Student: The site on this sugar metabolism cluster protein from Halobacteria combines a helix bearing charged, polar and greasy side chains with a strand offering backbone hydrogen bonds. How does a nanobody satisfy both?

The target: MADGDVVLNRNFEIDAQEGTRAELFAVEDSSYPGGYYYRFQYYAPEDGQQILRYDNAHDSDIGHHHRHVGDDVTGIEFDGLQDHVARFQQEVLQINARR

The starting nanobody: QVQLQESGGGLVQAGGSLRLSCAASGFTFSLNSLGWYRQAPGKEREFVAWIYASGGADYADSVKGRFTISRDNAKNTVYLQMNSLKPEDTAVYYCARFAVENKKLIAYWGQGTQVTVSS

Tutor: Its CDR2 and framework face the target helix from Asp83 to Gln94, while CDR3 reaches both that helix and the target strand around Glu13. Numbering runs sequentially along each chain, not by an antibody scheme. Every structure and effect here is computed, not measured.

Student: The first mutant combines Trp50Gln, Phe98His and Lys103Tyr. Originally, Trp50 rests on target Gln90, Phe98 on Gln90 and Leu93, and Lys103 pairs backbones with Glu13. Beneficial, detrimental or neutral?

Tutor: Predicted to be beneficial, so it becomes the incumbent. The contacts persist, and His98 also reaches target Gln89. With three simultaneous substitutions, none can take the credit.

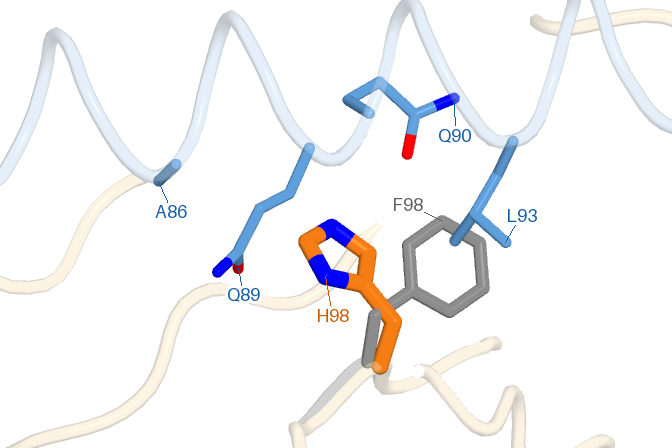
Phe98His, with the old side chain gray, the new one orange, and target Gln89, Gln90 and Leu93 blue. Throughout, dashed lines are the polar contacts of just the one model drawn; only those that persist from model to model count as bonds in the text.

Student: What's the likely effect of His98Ala, trimming the ring that lies against target Gln89, Gln90 and Leu93?

Tutor: Likely no real change, and His98 stays. Alanine only grazes Gln90 and Leu93, and binder Phe47 loses Gln90. However, binder Tyr37 gains target Gln94 and binder Ala107 gains Leu93, which may compensate.

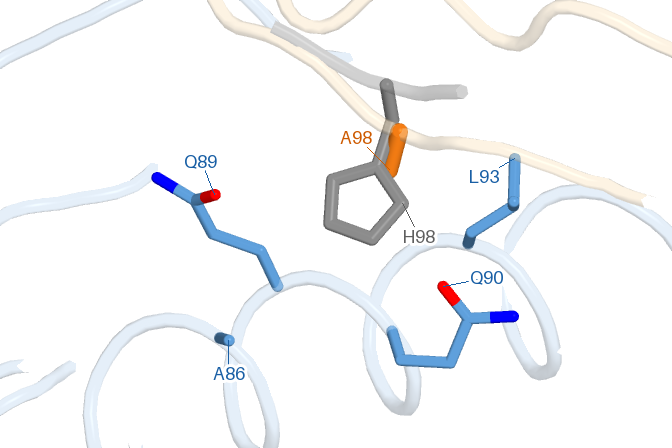
His98Ala beside target Gln89, Gln90 and Leu93.

Student: I only have budget for improvements. Does Gln50Trp, at a contact with target Gln90, qualify?

Tutor: It qualifies; predicted binding goes up, making this the incumbent. Tryptophan meets the same Gln90, probably covering its amide with a broader surface. That suggests the earlier gain comes from position 98, 103 or both.

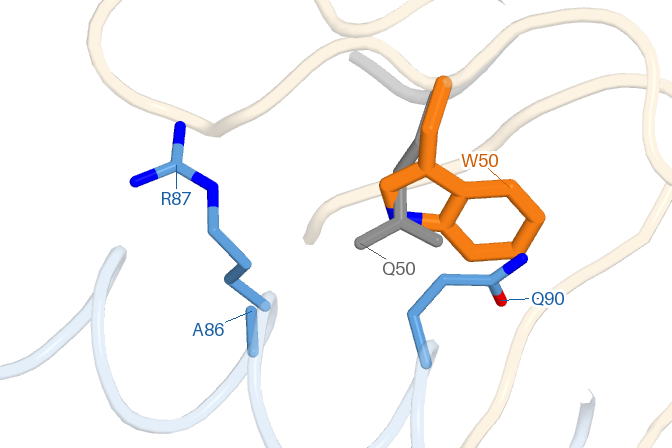
Gln50Trp with target Ala86, Arg87 and Gln90.

Student: Binder Ser54 hydrogen-bonds to target Asp83 through both side chain and backbone. Does Ser54Tyr favour or disfavour binding?

Tutor: It strongly disfavours predicted binding, and the nanobody cannot be placed reliably. A rigid aromatic ring may fit poorly where the small hydroxyl meets the carboxylate.

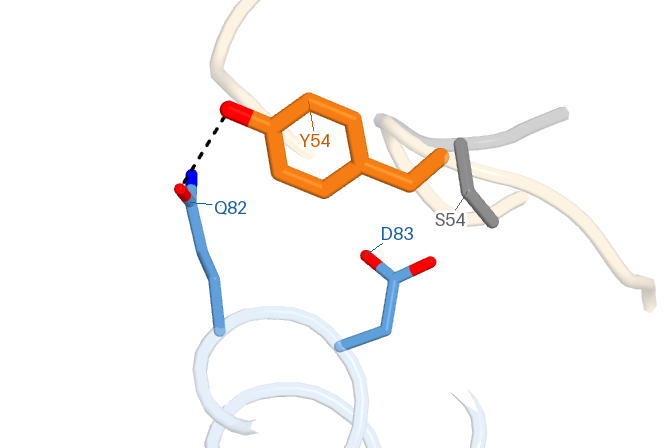
Ser54Tyr near target Gln82 and Asp83.

Student: Do Asp58Trp, Lys104His and Ile106Leu together sacrifice binding strength? Asp58 forms a salt bridge with target Arg87, Lys104 leans on target Glu13, and Ile106 has no consistent partner.

Tutor: Yes, much of the predicted strength is sacrificed. No dependable arrangement emerges. Removing two charges that complement the target is a plausible cause, but the substitutions aren't separated here.

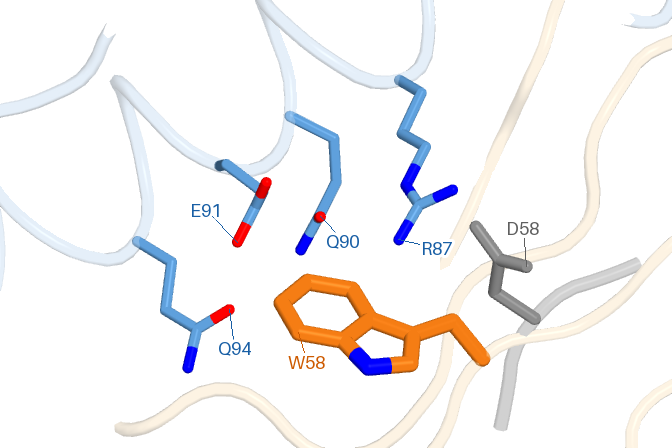
Asp58Trp with target Arg87, Gln90, Glu91 and Gln94.

Student: How would you label Asp58Asn, Tyr103Glu and Lys104Arg together? The old residues meet target Arg87, the Glu13 backbone and Glu13 again, respectively.

Tutor: Severely detrimental in the prediction. Glu103 keeps the backbone pairing and Arg104 still lies against Glu13, but Asn58 has no lasting contact. The missing salt bridge is the leading suspect.

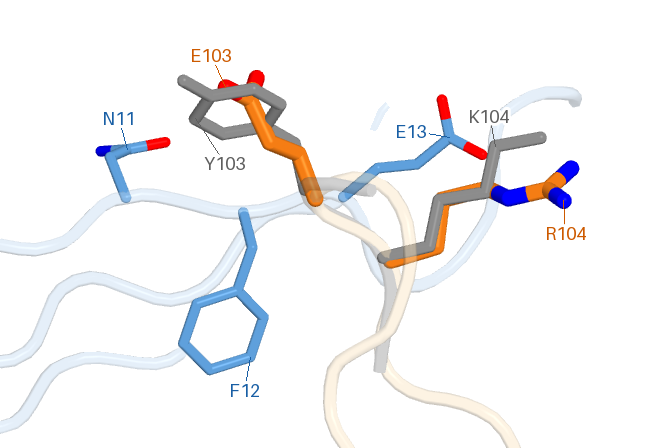
Tyr103Glu and Lys104Arg alongside target Asn11, Phe12 and Glu13.

Student: What should I expect from Ala53Lys with Lys104Gln? Ala53 just brushes target Asp83, while Lys104 rests on target Glu13.

Tutor: Likely a large loss in binding, with no trustworthy placement. Lysine might crowd CDR2 despite the nearby acid, or losing the positive charge beside Glu13 might be responsible.

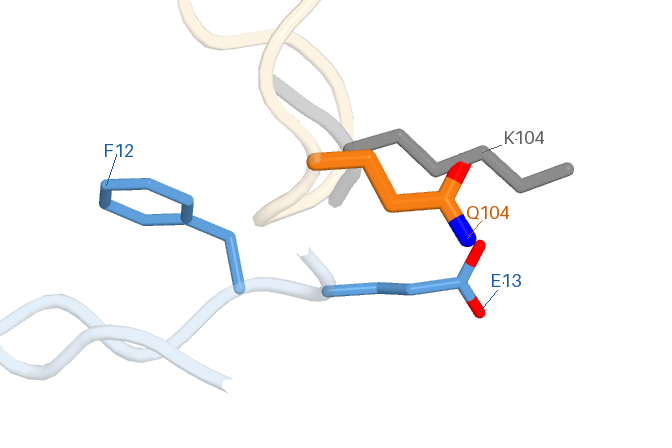
Lys104Gln laid onto the earlier design's pose, by target Phe12 and Glu13.

Student: Does Lys104Trp alone, at that same Glu13 contact, earn a place in my budget?

Tutor: It doesn't; predicted binding falls sharply, and the new contacts are uncertain. This isolates position 104, where a flexible, positive side chain presumably suits the target's glutamate better than a bulky neutral ring.

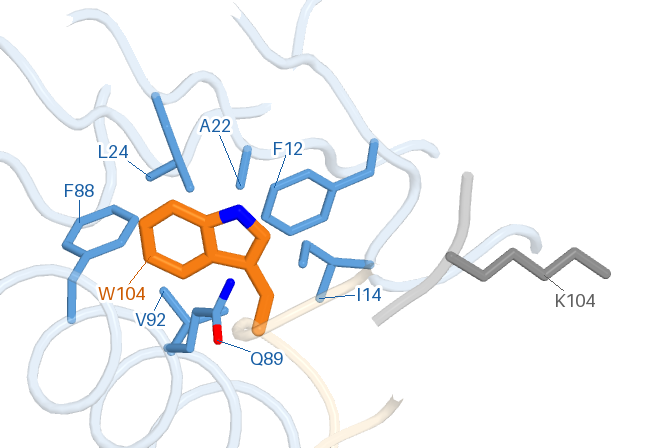
Lys104Trp superimposed on the earlier design's pose, with target Phe12, Ile14, Phe88 and Gln89.

Student: Comment on Asp58Asn by itself, at the salt bridge to target Arg87.

Tutor: It heavily disfavours modelled binding, leaving no convincing complex. Asparagine has nearly aspartate's shape without its charge, so the charge probably matters. This substitution could alone account for the loss in the earlier triple mutant containing it.

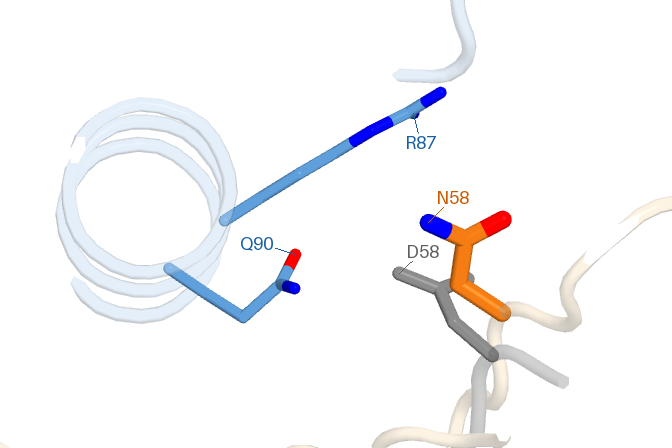
Asp58Asn near target Arg87 and Gln90.

Student: Ser33 in CDR1 makes only glancing contact with target Ala86. Does Ser33Thr cost any strength?

Tutor: Yes, a great deal, as computed, and the binder's position becomes uncertain. There may be no room for an extra methyl group, but so faint a contact doesn't explain the result.

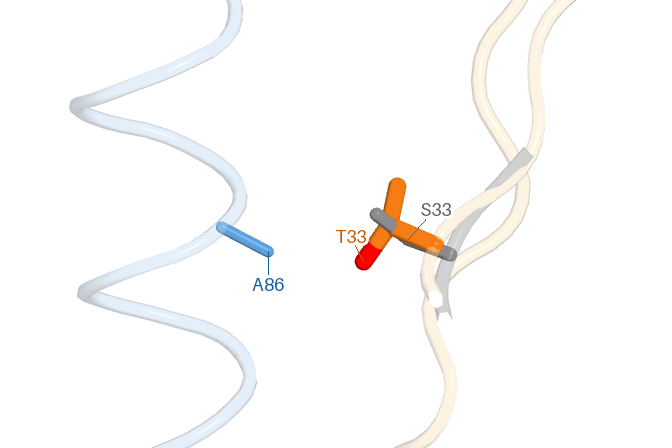
Ser33Thr laid onto the earlier design's pose, next to target Ala86.

Student: Choose a label for Trp50Lys, which replaces the ring lying on target Gln90.

Tutor: Detrimental, by a wide predicted margin, with no reliable geometry to inspect. Neutral glutamine is better tolerated here, so beyond losing the ring, lysine may suffer from bringing positive charge near target Arg87.

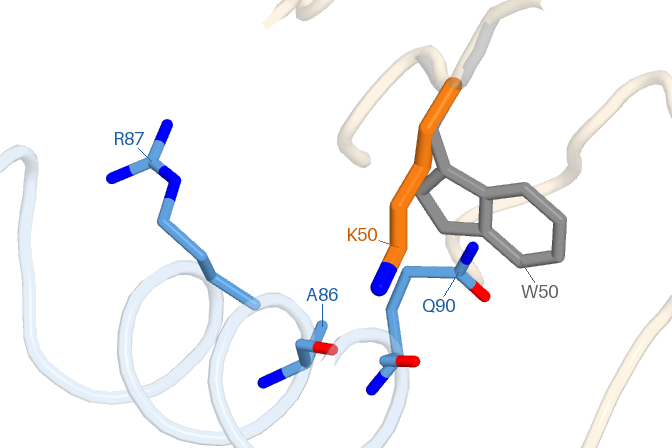
Trp50Lys placed on the earlier design's pose, with target Ala86, Arg87 and Gln90.

Student: What's the likely effect of Trp50Met, Tyr52Phe and Leu105Phe? Trp50 covers target Gln90, and Tyr52 spans target Asp83, Ala86 and Arg87. Leu105 sits among target Phe12, Ile14, Gln89 and Leu93 while pairing backbones with Glu13.

Tutor: Likely a steep loss, so the incumbent stands. The complex is too uncertain to assign blame. Phenylalanine at 105 might overfill the space between strand and helix, and methionine lacks tryptophan's flat face.

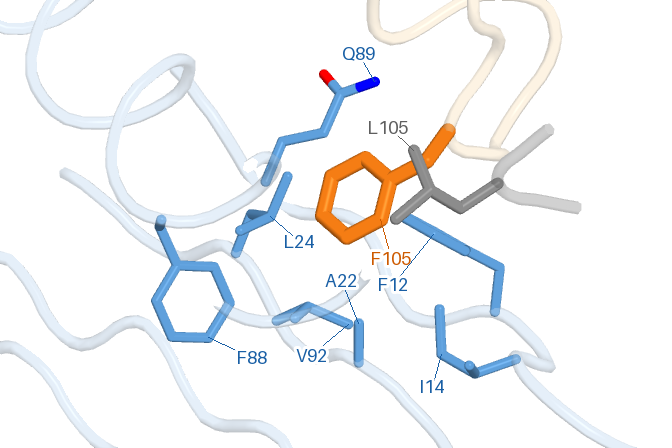
Leu105Phe among target Phe12, Ile14, Phe88, Gln89 and Val92.

Student: Does Tyr103Glu with Ile106Tyr qualify for my budget? Tyr103 bonds to the backbone of target Glu13, and Ile106 touches nothing consistently.

Tutor: It qualifies; predicted binding rises, and both substitutions enter the incumbent. Glu103 keeps the backbone bond, as lysine and tyrosine do, while Tyr106 skims target Leu93. These contacts don't explain the gain or show which substitution supplies it.

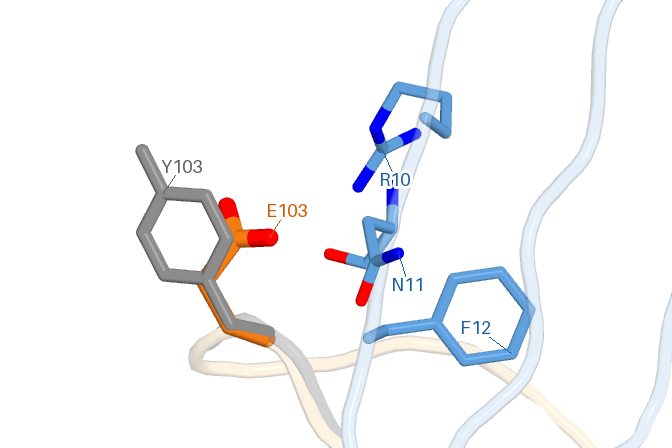
Tyr103Glu beside target Arg10, Asn11 and Phe12.

Student: Does Tyr52Phe with Ser54Arg favour or disfavour binding? Tyr52 lies across target Asp83, Ala86 and Arg87, and Ser54 hydrogen-bonds to Asp83.

Tutor: It is predicted to do neither, so the incumbent is unchanged. Phe52 keeps the same partners, suggesting that the hydroxyl is dispensable. Arg54 rests against Asp83, and the binder backbone at 53 and 54 hydrogen-bonds to that acid, perhaps replacing serine's contribution.

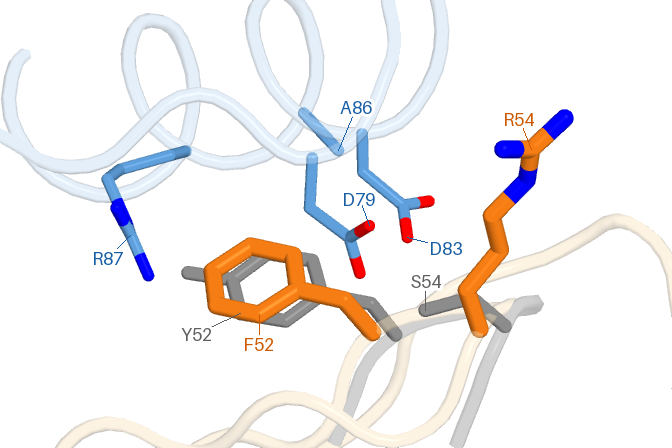
Tyr52Phe and Ser54Arg with target Asp79, Asp83, Ala86 and Arg87.

Student: Does Ser54Lys, removing the same hydroxyl from beside target Asp83, sacrifice strength?

Tutor: No, predicted strength is preserved, though serine stays in the incumbent. Lys54 reaches target Asp79, and the backbone at 53 and 54 again bonds to Asp83. This acidic patch seems to accept flexible, positive side chains more readily than tyrosine's ring.

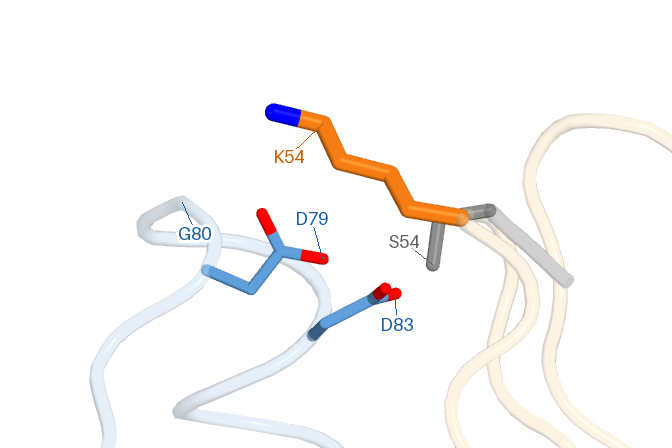
Ser54Lys near target Asp79, Gly80 and Asp83.

Student: Which label fits His98Leu, where histidine contacts target Gln89, Gln90 and Leu93?

Tutor: Beneficial in the prediction, and it becomes the incumbent. Leucine keeps those partners. Binder Tyr37, Ala107 and Trp109 now close around Leu93, while binder Leu105 loses touch with it. Since alanine only matches histidine, a nonpolar side chain probably needs some bulk to improve this cluster.

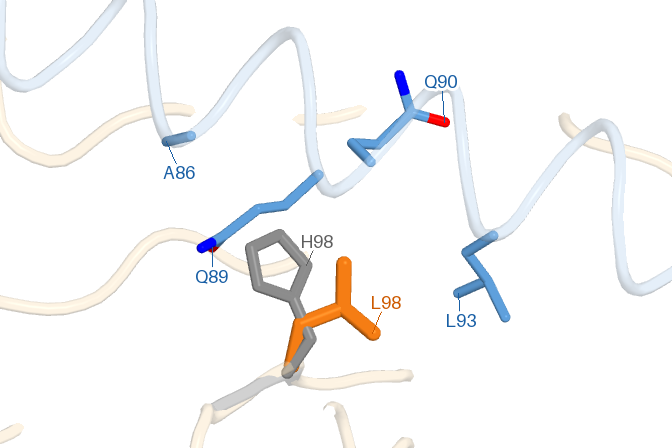
His98Leu against target Gln89, Gln90 and Leu93.

Student: Which design is best overall?

Tutor: That incumbent, which carries Phe98Leu, Lys103Glu and Ile106Tyr relative to the start: QVQLQESGGGLVQAGGSLRLSCAASGFTFSLNSLGWYRQAPGKEREFVAWIYASGGADYADSVKGRFTISRDNAKNTVYLQMNSLKPEDTAVYYCARLAVENEKLYAYWGQGTQVTVSS

It is predicted to be far better than the starting nanobody, with moderate confidence in its interface.

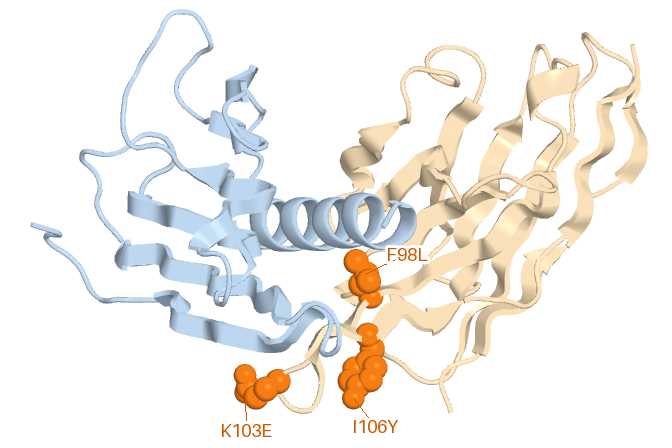
The final complex, with the target pale blue, the binder pale orange, and side chains that differ from the start as orange spheres.

Student: So what does this target want from a binder?

Tutor: Along the helix, the predictions favour a negative charge at binder position 58 for target Arg87, tryptophan at 50 over target Gln90, and leucine at 98 in a nonpolar cluster around target Leu93. Either tyrosine or phenylalanine appears to serve at 52, and serine or a flexible positive residue at 54.

Along the strand, the favoured designs pair the backbone at 103 and 105 with target Glu13 and tuck Leu105 against target Phe12 and Ile14. They also keep Lys104, which forms a salt bridge with Glu13 in the final model.

The predictions argue against neutralising position 58, putting lysine at 50, placing large aromatic rings at 54 or 104, or enlarging binder Ser33 even to threonine.